# Mutating a minibinder against a single-stranded DNA-binding protein

The target is a single-stranded DNA-binding protein from Eubacteriales. Its binding site consists of β-strands and adjoining loops, where charged side chains lie among aromatic and aliphatic ones.

Target sequence: MNCVSLVGRLTKDPELRYIPGSGTPVATFTIAIDRDYSKKDGTKDTDFIFIEVMGKTAEYVSSYITKGRLVSIQGSIRVDNYQDQSGERKNFTKVSAKRVKSLSSIKKSAIEEPEFQPIDDNDVPF

Starting sequence of the helical, 89-residue minibinder: GLSEEDRENVKFLADAILGYQYGEDEEFMSILKQYLSPEQIRLLFAAYQQVIYGEMSEEEAMRRLAPFREDFRRAARRLRERLRARAAQ

In silico complex, binder last:
Amino acid sequence: MNCVSLVGRLTKDPELRYIPGSGTPVATFTIAIDRDYSKKDGTKDTDFIFIEVMGKTAEYVSSYITKGRLVSIQGSIRVDNYQDQSGERKNFTKVSAKRVKSLSSIKKSAIEEPEFQPIDDNDVPF
Amino acid sequence: GLSEEDRENVKFLADAILGYQYGEDEEFMSILKQYLSPEQIRLLFAAYQQVIYGEMSEEEAMRRLAPFREDFRRAARRLRERLRARAAQ
Repeated sequence: MNCVSLVGRLTKDPELRYIPGSGTPVATFTIAIDRDYSKKDGTKDTDFIFIEVMGKTAEYVSSYITKGRLVSIQGSIRVDNYQDQSGERKNFTKVSAKRVKSLSSIKKSAIEEPEFQPIDDNDVPF
Repeated sequence: GLSEEDRENVKFLADAILGYQYGEDEEFMSILKQYLSPEQIRLLFAAYQQVIYGEMSEEEAMRRLAPFREDFRRAARRLRERLRARAAQ
């Protein structure tokens, strides 16, 4: 069984691409997750988890999910193996997301009556 | 330096290879192999993946791939021609 559940905030807006031929959408982004404990100097470590989404969910994410958004992720861990230019074997761990759910509103305080585009950090993202 | 078109070609080819790794479009990979050596395909995909994962800057990746830009242009042109032919069917 390969299943992971994560809650974190996007570090940047998602990148959206389309696989040539099929047109399958692919969105990639990174979420930041603070660890539960503080280091000895009182600061907290943050984990940065790469997320890859395909299909209709990718278009949703790229259209509605932006930097700083709190999201929940359900998916599976994938480990990509490749060789760099010197021939050294490398691996990279990512999460292949099956579900992405926004846990924060696009609009401030407009829960049941959204009226207009929200503004983040004194501005609404457009 | 590399043009915006060259950057688009690298991304386009890398996305075609990504699709093949997800079991999509074996025809496109066959076309790539006609224009690119196995080493060029490996380097293209590895560099682009490292950019996506934040292990390499886009500028550095394009610098490493610059010697192959003409091969990438030819491969990308051929793939786009094939895509257009499919859309016309």

All structures and effects on binding described here are computed, and none has been tested experimentally. Each trial mutates the best design so far, called the baseline, and is compared with it.

## Trial 1: L18Y/R64Q

Binder Leu18, in helix 1, touches target Val26, while Arg64, in helix 4, touches target Gln85. Note that L18Y/R64Q is expected to strengthen the complex, so it becomes the baseline.

Tyr18 hydrogen-bonds to target Glu52 and Lys94 and meets Met54, while Gln64 stays against target Gln85. The new hydrogen bonds may contribute, but either mutation could account for the gain.

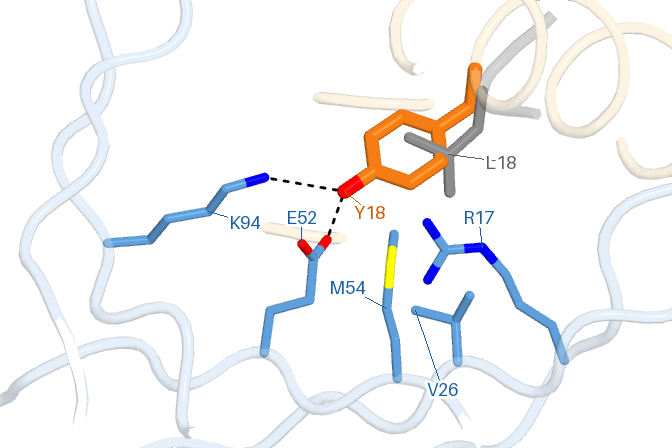
L18Y, with the old side chain gray, the new one orange, and target residues including Val26, Glu52, Met54 and Lys94 blue. The close-ups each come from a single predicted structure, whose polar contacts are dashed; a bond that most other predictions lack is treated as absent in the text.

## Trial 2: D15Q/R42Y

Binder Asp15, in helix 1, forms a salt bridge with target Arg17 and touches Pro20. Arg42, in helix 3, contacts target Gln83 and hydrogen-bonds to the Asp84 backbone. The variant is predicted to bind far less avidly than the baseline and is discarded.

Its placement on the target is too uncertain to interpret. Losing both polar anchors together is one possible cause.

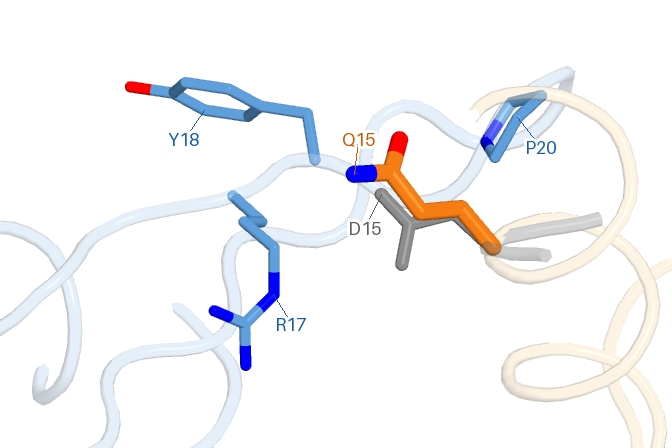
D15Q beside target Arg17, Tyr18 and Pro20.

## Trial 3: D15L/E55L

Binder Asp15 pairs with target Arg17, and the loop residue Glu55 only grazes target Tyr82 and Phe92. In the model, changing both to leucine seems to help, and the pair is carried forward.

Leu15 rests against target Arg17 and Pro20, and Leu55 against target Phe92. The salt bridge thus appears dispensable. Leucine plausibly suits these rings and arginine's hydrocarbon stem, although the two contributions cannot be separated.

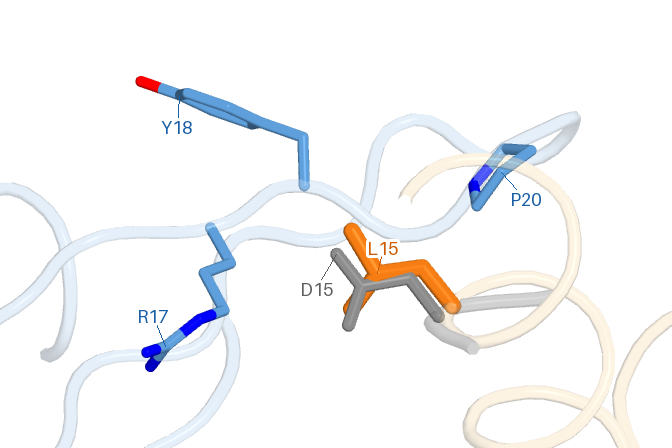
D15L beside target Arg17, Tyr18 and Pro20.

## Trial 4: F28L

Binder Phe28, in helix 2, lies against target Pro20 and Gly21. The F28L variant is predicted to keep roughly the baseline's affinity and is not adopted.

Leu28 still reaches target Pro20, suggesting that a smaller hydrophobic group suffices.

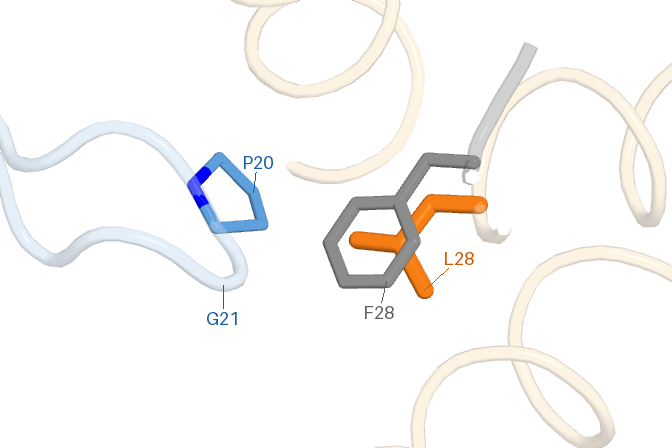
F28L near target Pro20 and Gly21.

## Trial 5: L15A/Q64K

Binder Leu15 contacts target Arg17 and Pro20, and Gln64 hydrogen-bonds to target Gln85. L15A/Q64K is expected to weaken the complex greatly, so the baseline stands.

Ala15 reaches only target Pro20, and Lys64 touches target Gln85 without the hydrogen bond. Binder Leu55 also leaves target Phe92. Any of these losses could contribute.

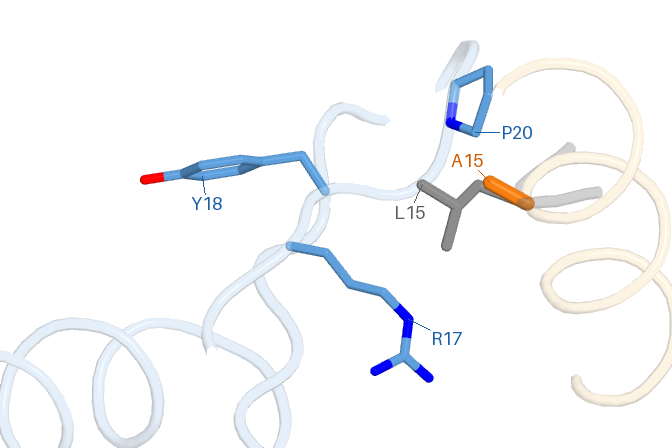
L15A beside target Arg17, Tyr18 and Pro20.

## Trial 6: A46V/L55E

Binder Ala46, in helix 3, brushes target Gln83 and Gln85, while Leu55 meets target Phe92. The variant is predicted to bind much less avidly than the baseline and is dropped.

Val46 contacts target Tyr82 and Glu55 remains against target Phe92, but hydrogen bonds to target Asp80 and the Asp84 backbone disappear. A charge beside the aromatic ring may be costly, or the bulkier valine may displace helix 3.

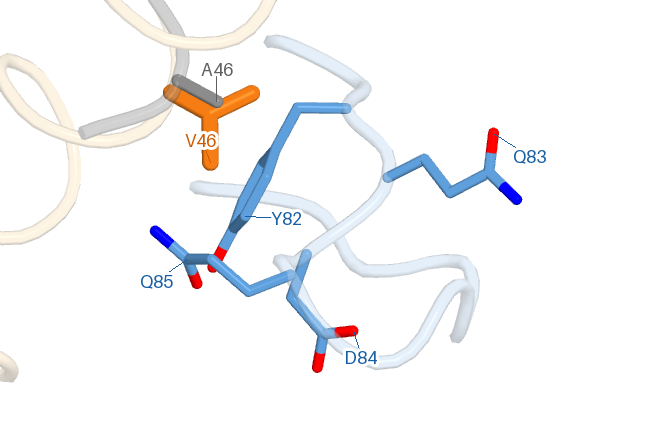
A46V near target Tyr82, Gln83, Asp84 and Gln85.

## Trial 7: L15I

Binder Leu15, lying against target Arg17 and Pro20, becomes its isomer isoleucine. The change seems to hurt predicted binding, and leucine stays.

Ile15 keeps target Pro20 but loses Arg17. Since size is unchanged, branching closer to the backbone probably fits less well.

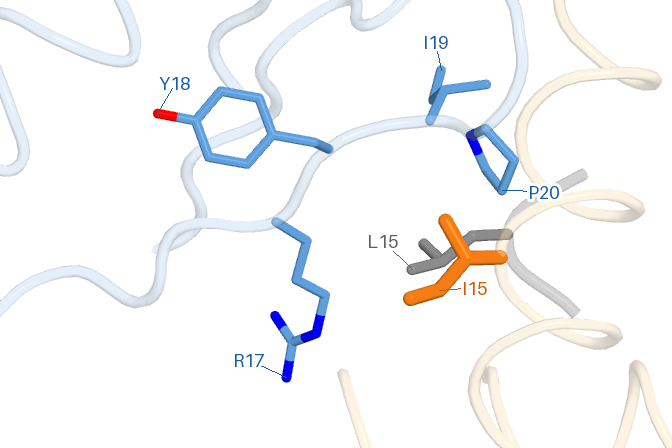
L15I beside target Arg17, Ile19 and Pro20.

## Trial 8: Q50P

Binder Gln50, in helix 3, touches target Tyr82 and hydrogen-bonds to Gln85. By the calculation, Q50P will keep about the same affinity, and the baseline is retained.

Pro50 only skims target Tyr82, but binder Gln49 now contacts that ring, and binder Tyr18 regains a hydrogen bond to target Lys94. These gains may offset the losses.

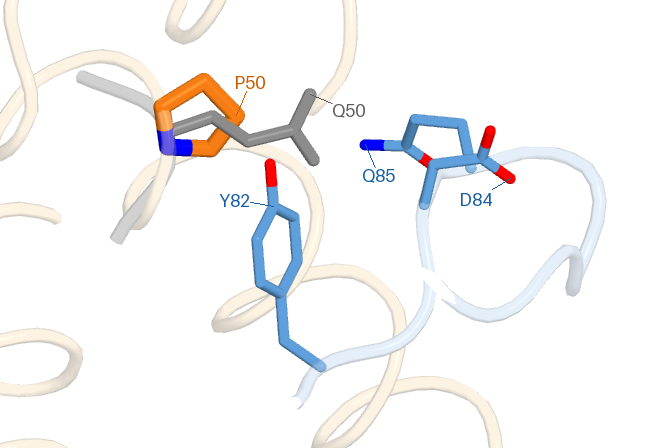
Q50P near target Tyr82, Asp84 and Gln85.

## Trial 9: E24L

Binder Glu24, in a loop, touches target Ile19 and hydrogen-bonds to Ser22 and Thr24. E24L is expected to strengthen the complex and joins the baseline.

Leu24 gives up those bonds and nestles against target Ile19 and Thr24. Nonpolar contact may be worth more here than hydrogen bonds that require a carboxylate to shed water.

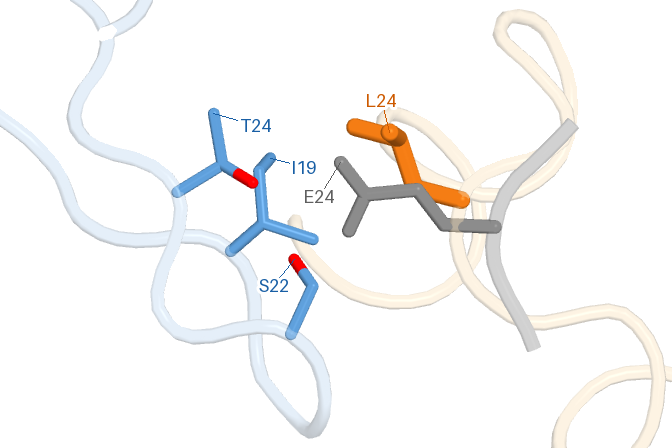
E24L beside target Ile19, Ser22 and Thr24.

## Trial 10: L15W

Binder Leu15, still against target Arg17 and Pro20, becomes tryptophan. In the model this variant is likely to bind less avidly than the baseline, and it is set aside.

Trp15 keeps both contacts and adds target Ile19 and Val26, but binder Ile52 loses target Arg17. The large ring may disturb neighboring packing, so a broader contact need not be a better one.

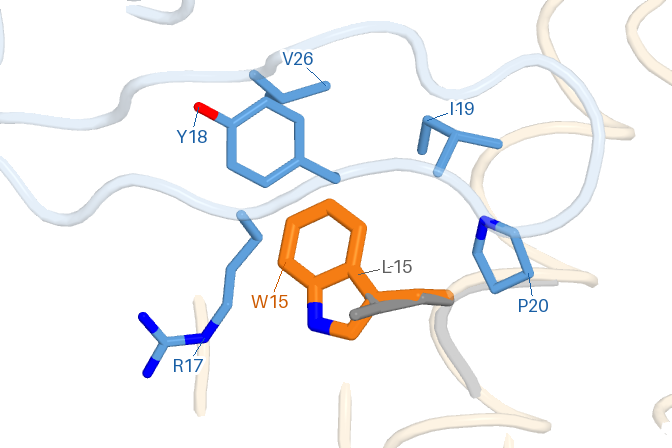
L15W among target Arg17, Ile19, Pro20 and Val26.

## Trial 11: Y18F/L24E

Binder Tyr18 hydrogen-bonds to target Glu52 and Lys94, while Leu24 contacts target Ile19 and Thr24. The double change seems to hurt computed binding and is not kept.

Phe18, lacking the hydroxyl, lies against target Ile19, Val26 and Glu52, and Glu24 recovers its earlier hydrogen bonds. Reversing trial 9 could explain the decline, leaving the effect of phenylalanine uncertain.

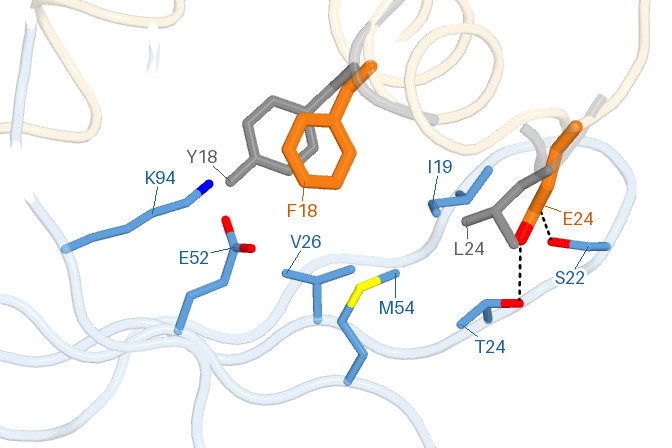
Y18F/L24E with target Ile19, Ser22, Thr24, Val26, Glu52 and Lys94.

## Trial 12: Y18L

Binder Tyr18, bonded to target Glu52 and Lys94, reverts to the original leucine. The variant is predicted to gain considerable affinity and becomes the baseline.

Leu18 contacts target Ile19, Val26 and Glu52, and binder Gln21 gains hydrogen bonds to target Arg78 and Asp80. A compact aliphatic group may let helix 1 settle more favorably. The gain in trial 1 may therefore have come from R64Q, or later mutations may have altered what suits position 18.

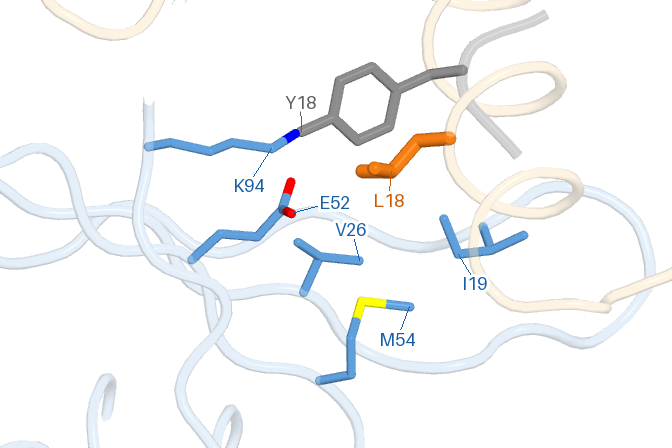
Y18L among target Ile19, Val26, Glu52 and Lys94.

## Trial 13: D71N

Binder Asp71, in helix 5, has no persistent contact with the target. D71N is expected to leave the complex essentially unchanged and is not adopted.

Asn71 also stays off the interface, which probably explains why removing the charge matters little.

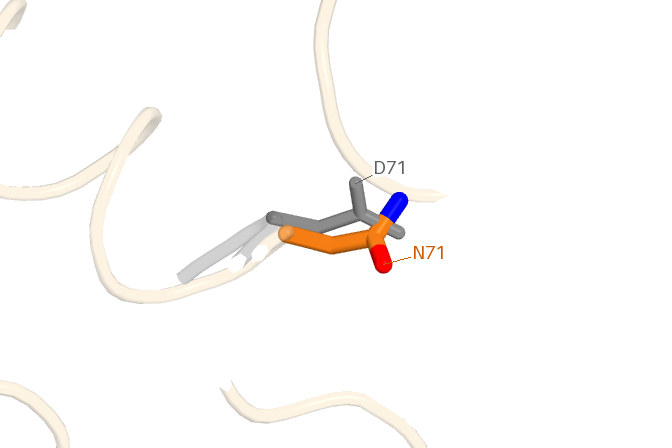
D71N, with no target residue close enough to show.

## Trial 14: I52T/L55E

Binder Ile52, in helix 3, touches target Arg17 and Thr28, and Leu55 now lies against target Phe50. The variant is predicted to bind far less avidly than the baseline and is discarded.

Thr52 shifts to target Phe50 and Glu55 to target Phe92, while binder Leu18 loses target Val26 and Glu52. Making this patch polar may unsettle the wider interface. L55E also appears in trial 6, which casts suspicion on it without isolating it.

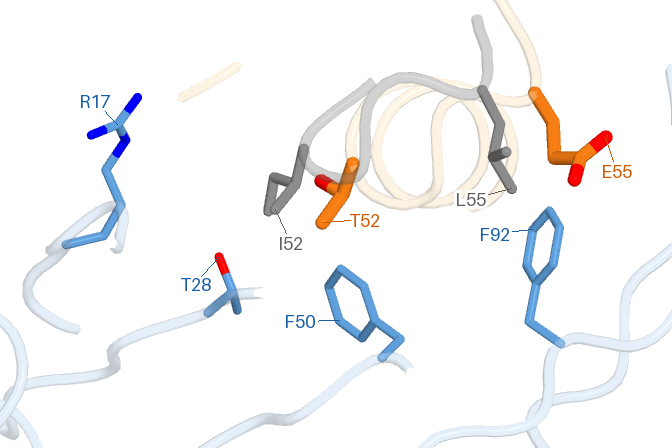
I52T/L55E near target Arg17, Thr28, Phe50 and Phe92.

## Trial 15: L79V

Binder Leu79, in helix 5, makes no lasting target contact. Shortening it to valine seems to do almost nothing to predicted binding, so the baseline stands.

Val79 likewise has no regular partner on the target, the likely reason for this tolerance.

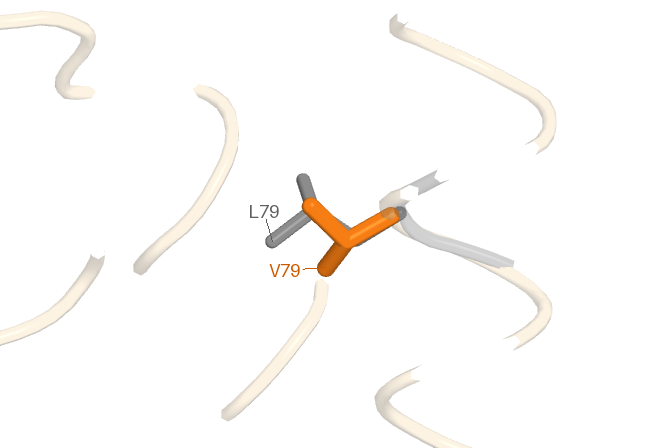
L79V, with no target residue near enough to draw.

## Trial 16: F12Q/Y48D

Binder Phe12, in helix 1, rests on target Pro20, and Tyr48, in helix 3, hydrogen-bonds to target Arg17. The variant is computed to keep about the baseline's affinity and is not carried forward.

Gln12 scarcely reaches target Pro20, whereas Asp48 forms a salt bridge with target Arg17. The ion pair may compensate for lost packing.

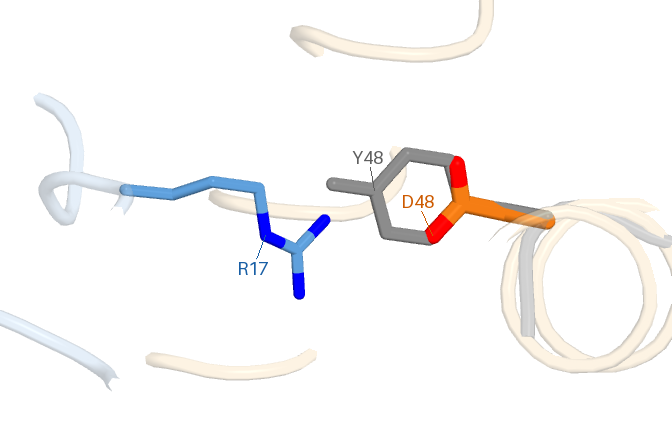
Y48D beside target Arg17.

## The final design

The best design is the baseline from trial 12. It carries D15L/E24L/E55L/R64Q relative to the start and is predicted to bind far more strongly, with a confidently modeled interface.

Final sequence: GLSEEDRENVKFLALAILGYQYGLDEEFMSILKQYLSPEQIRLLFAAYQQVIYGLMSEEEAMRQLAPFREDFRRAARRLRERLRARAAQ

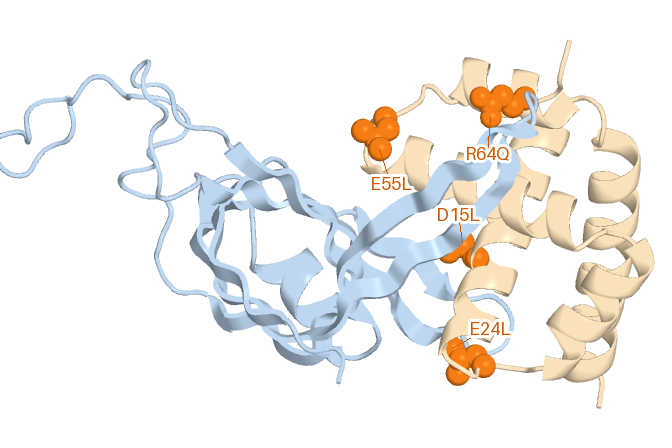
The final complex, with the target pale blue, the binder pale orange, and side chains that differ from the start as orange spheres.

## What this target wants from a binder

The predictions favor medium-sized aliphatic side chains facing target Arg17, Ile19, Pro20 and Val26. Single mutations support leucine over isoleucine or tryptophan at binder position 15, over tyrosine at 18, and over glutamate at 24. Binder Ile52, Tyr53 and Leu55 cover a second patch around target Thr28, Phe50 and Phe92. Nonpolar residues seem preferred at 52 and 55, and glutamine at 64, although that evidence comes only from paired mutations.

Polar contacts complete the modeled interface: binder Gln21 bonds to target Arg78 and Asp80, binder Tyr22 to target Glu52 and Ser96, and binder Gln49 to target Asp80 and Lys94. These positions remain untested, while the mutations tried at 12, 28, 48, 50, 71 and 79 offer no clear gain.

The predictions argue against glutamate at 24 or 55, against changing leucine's size or shape at 15, and against giving up well-fitted nonpolar contact merely to add a hydrogen bond.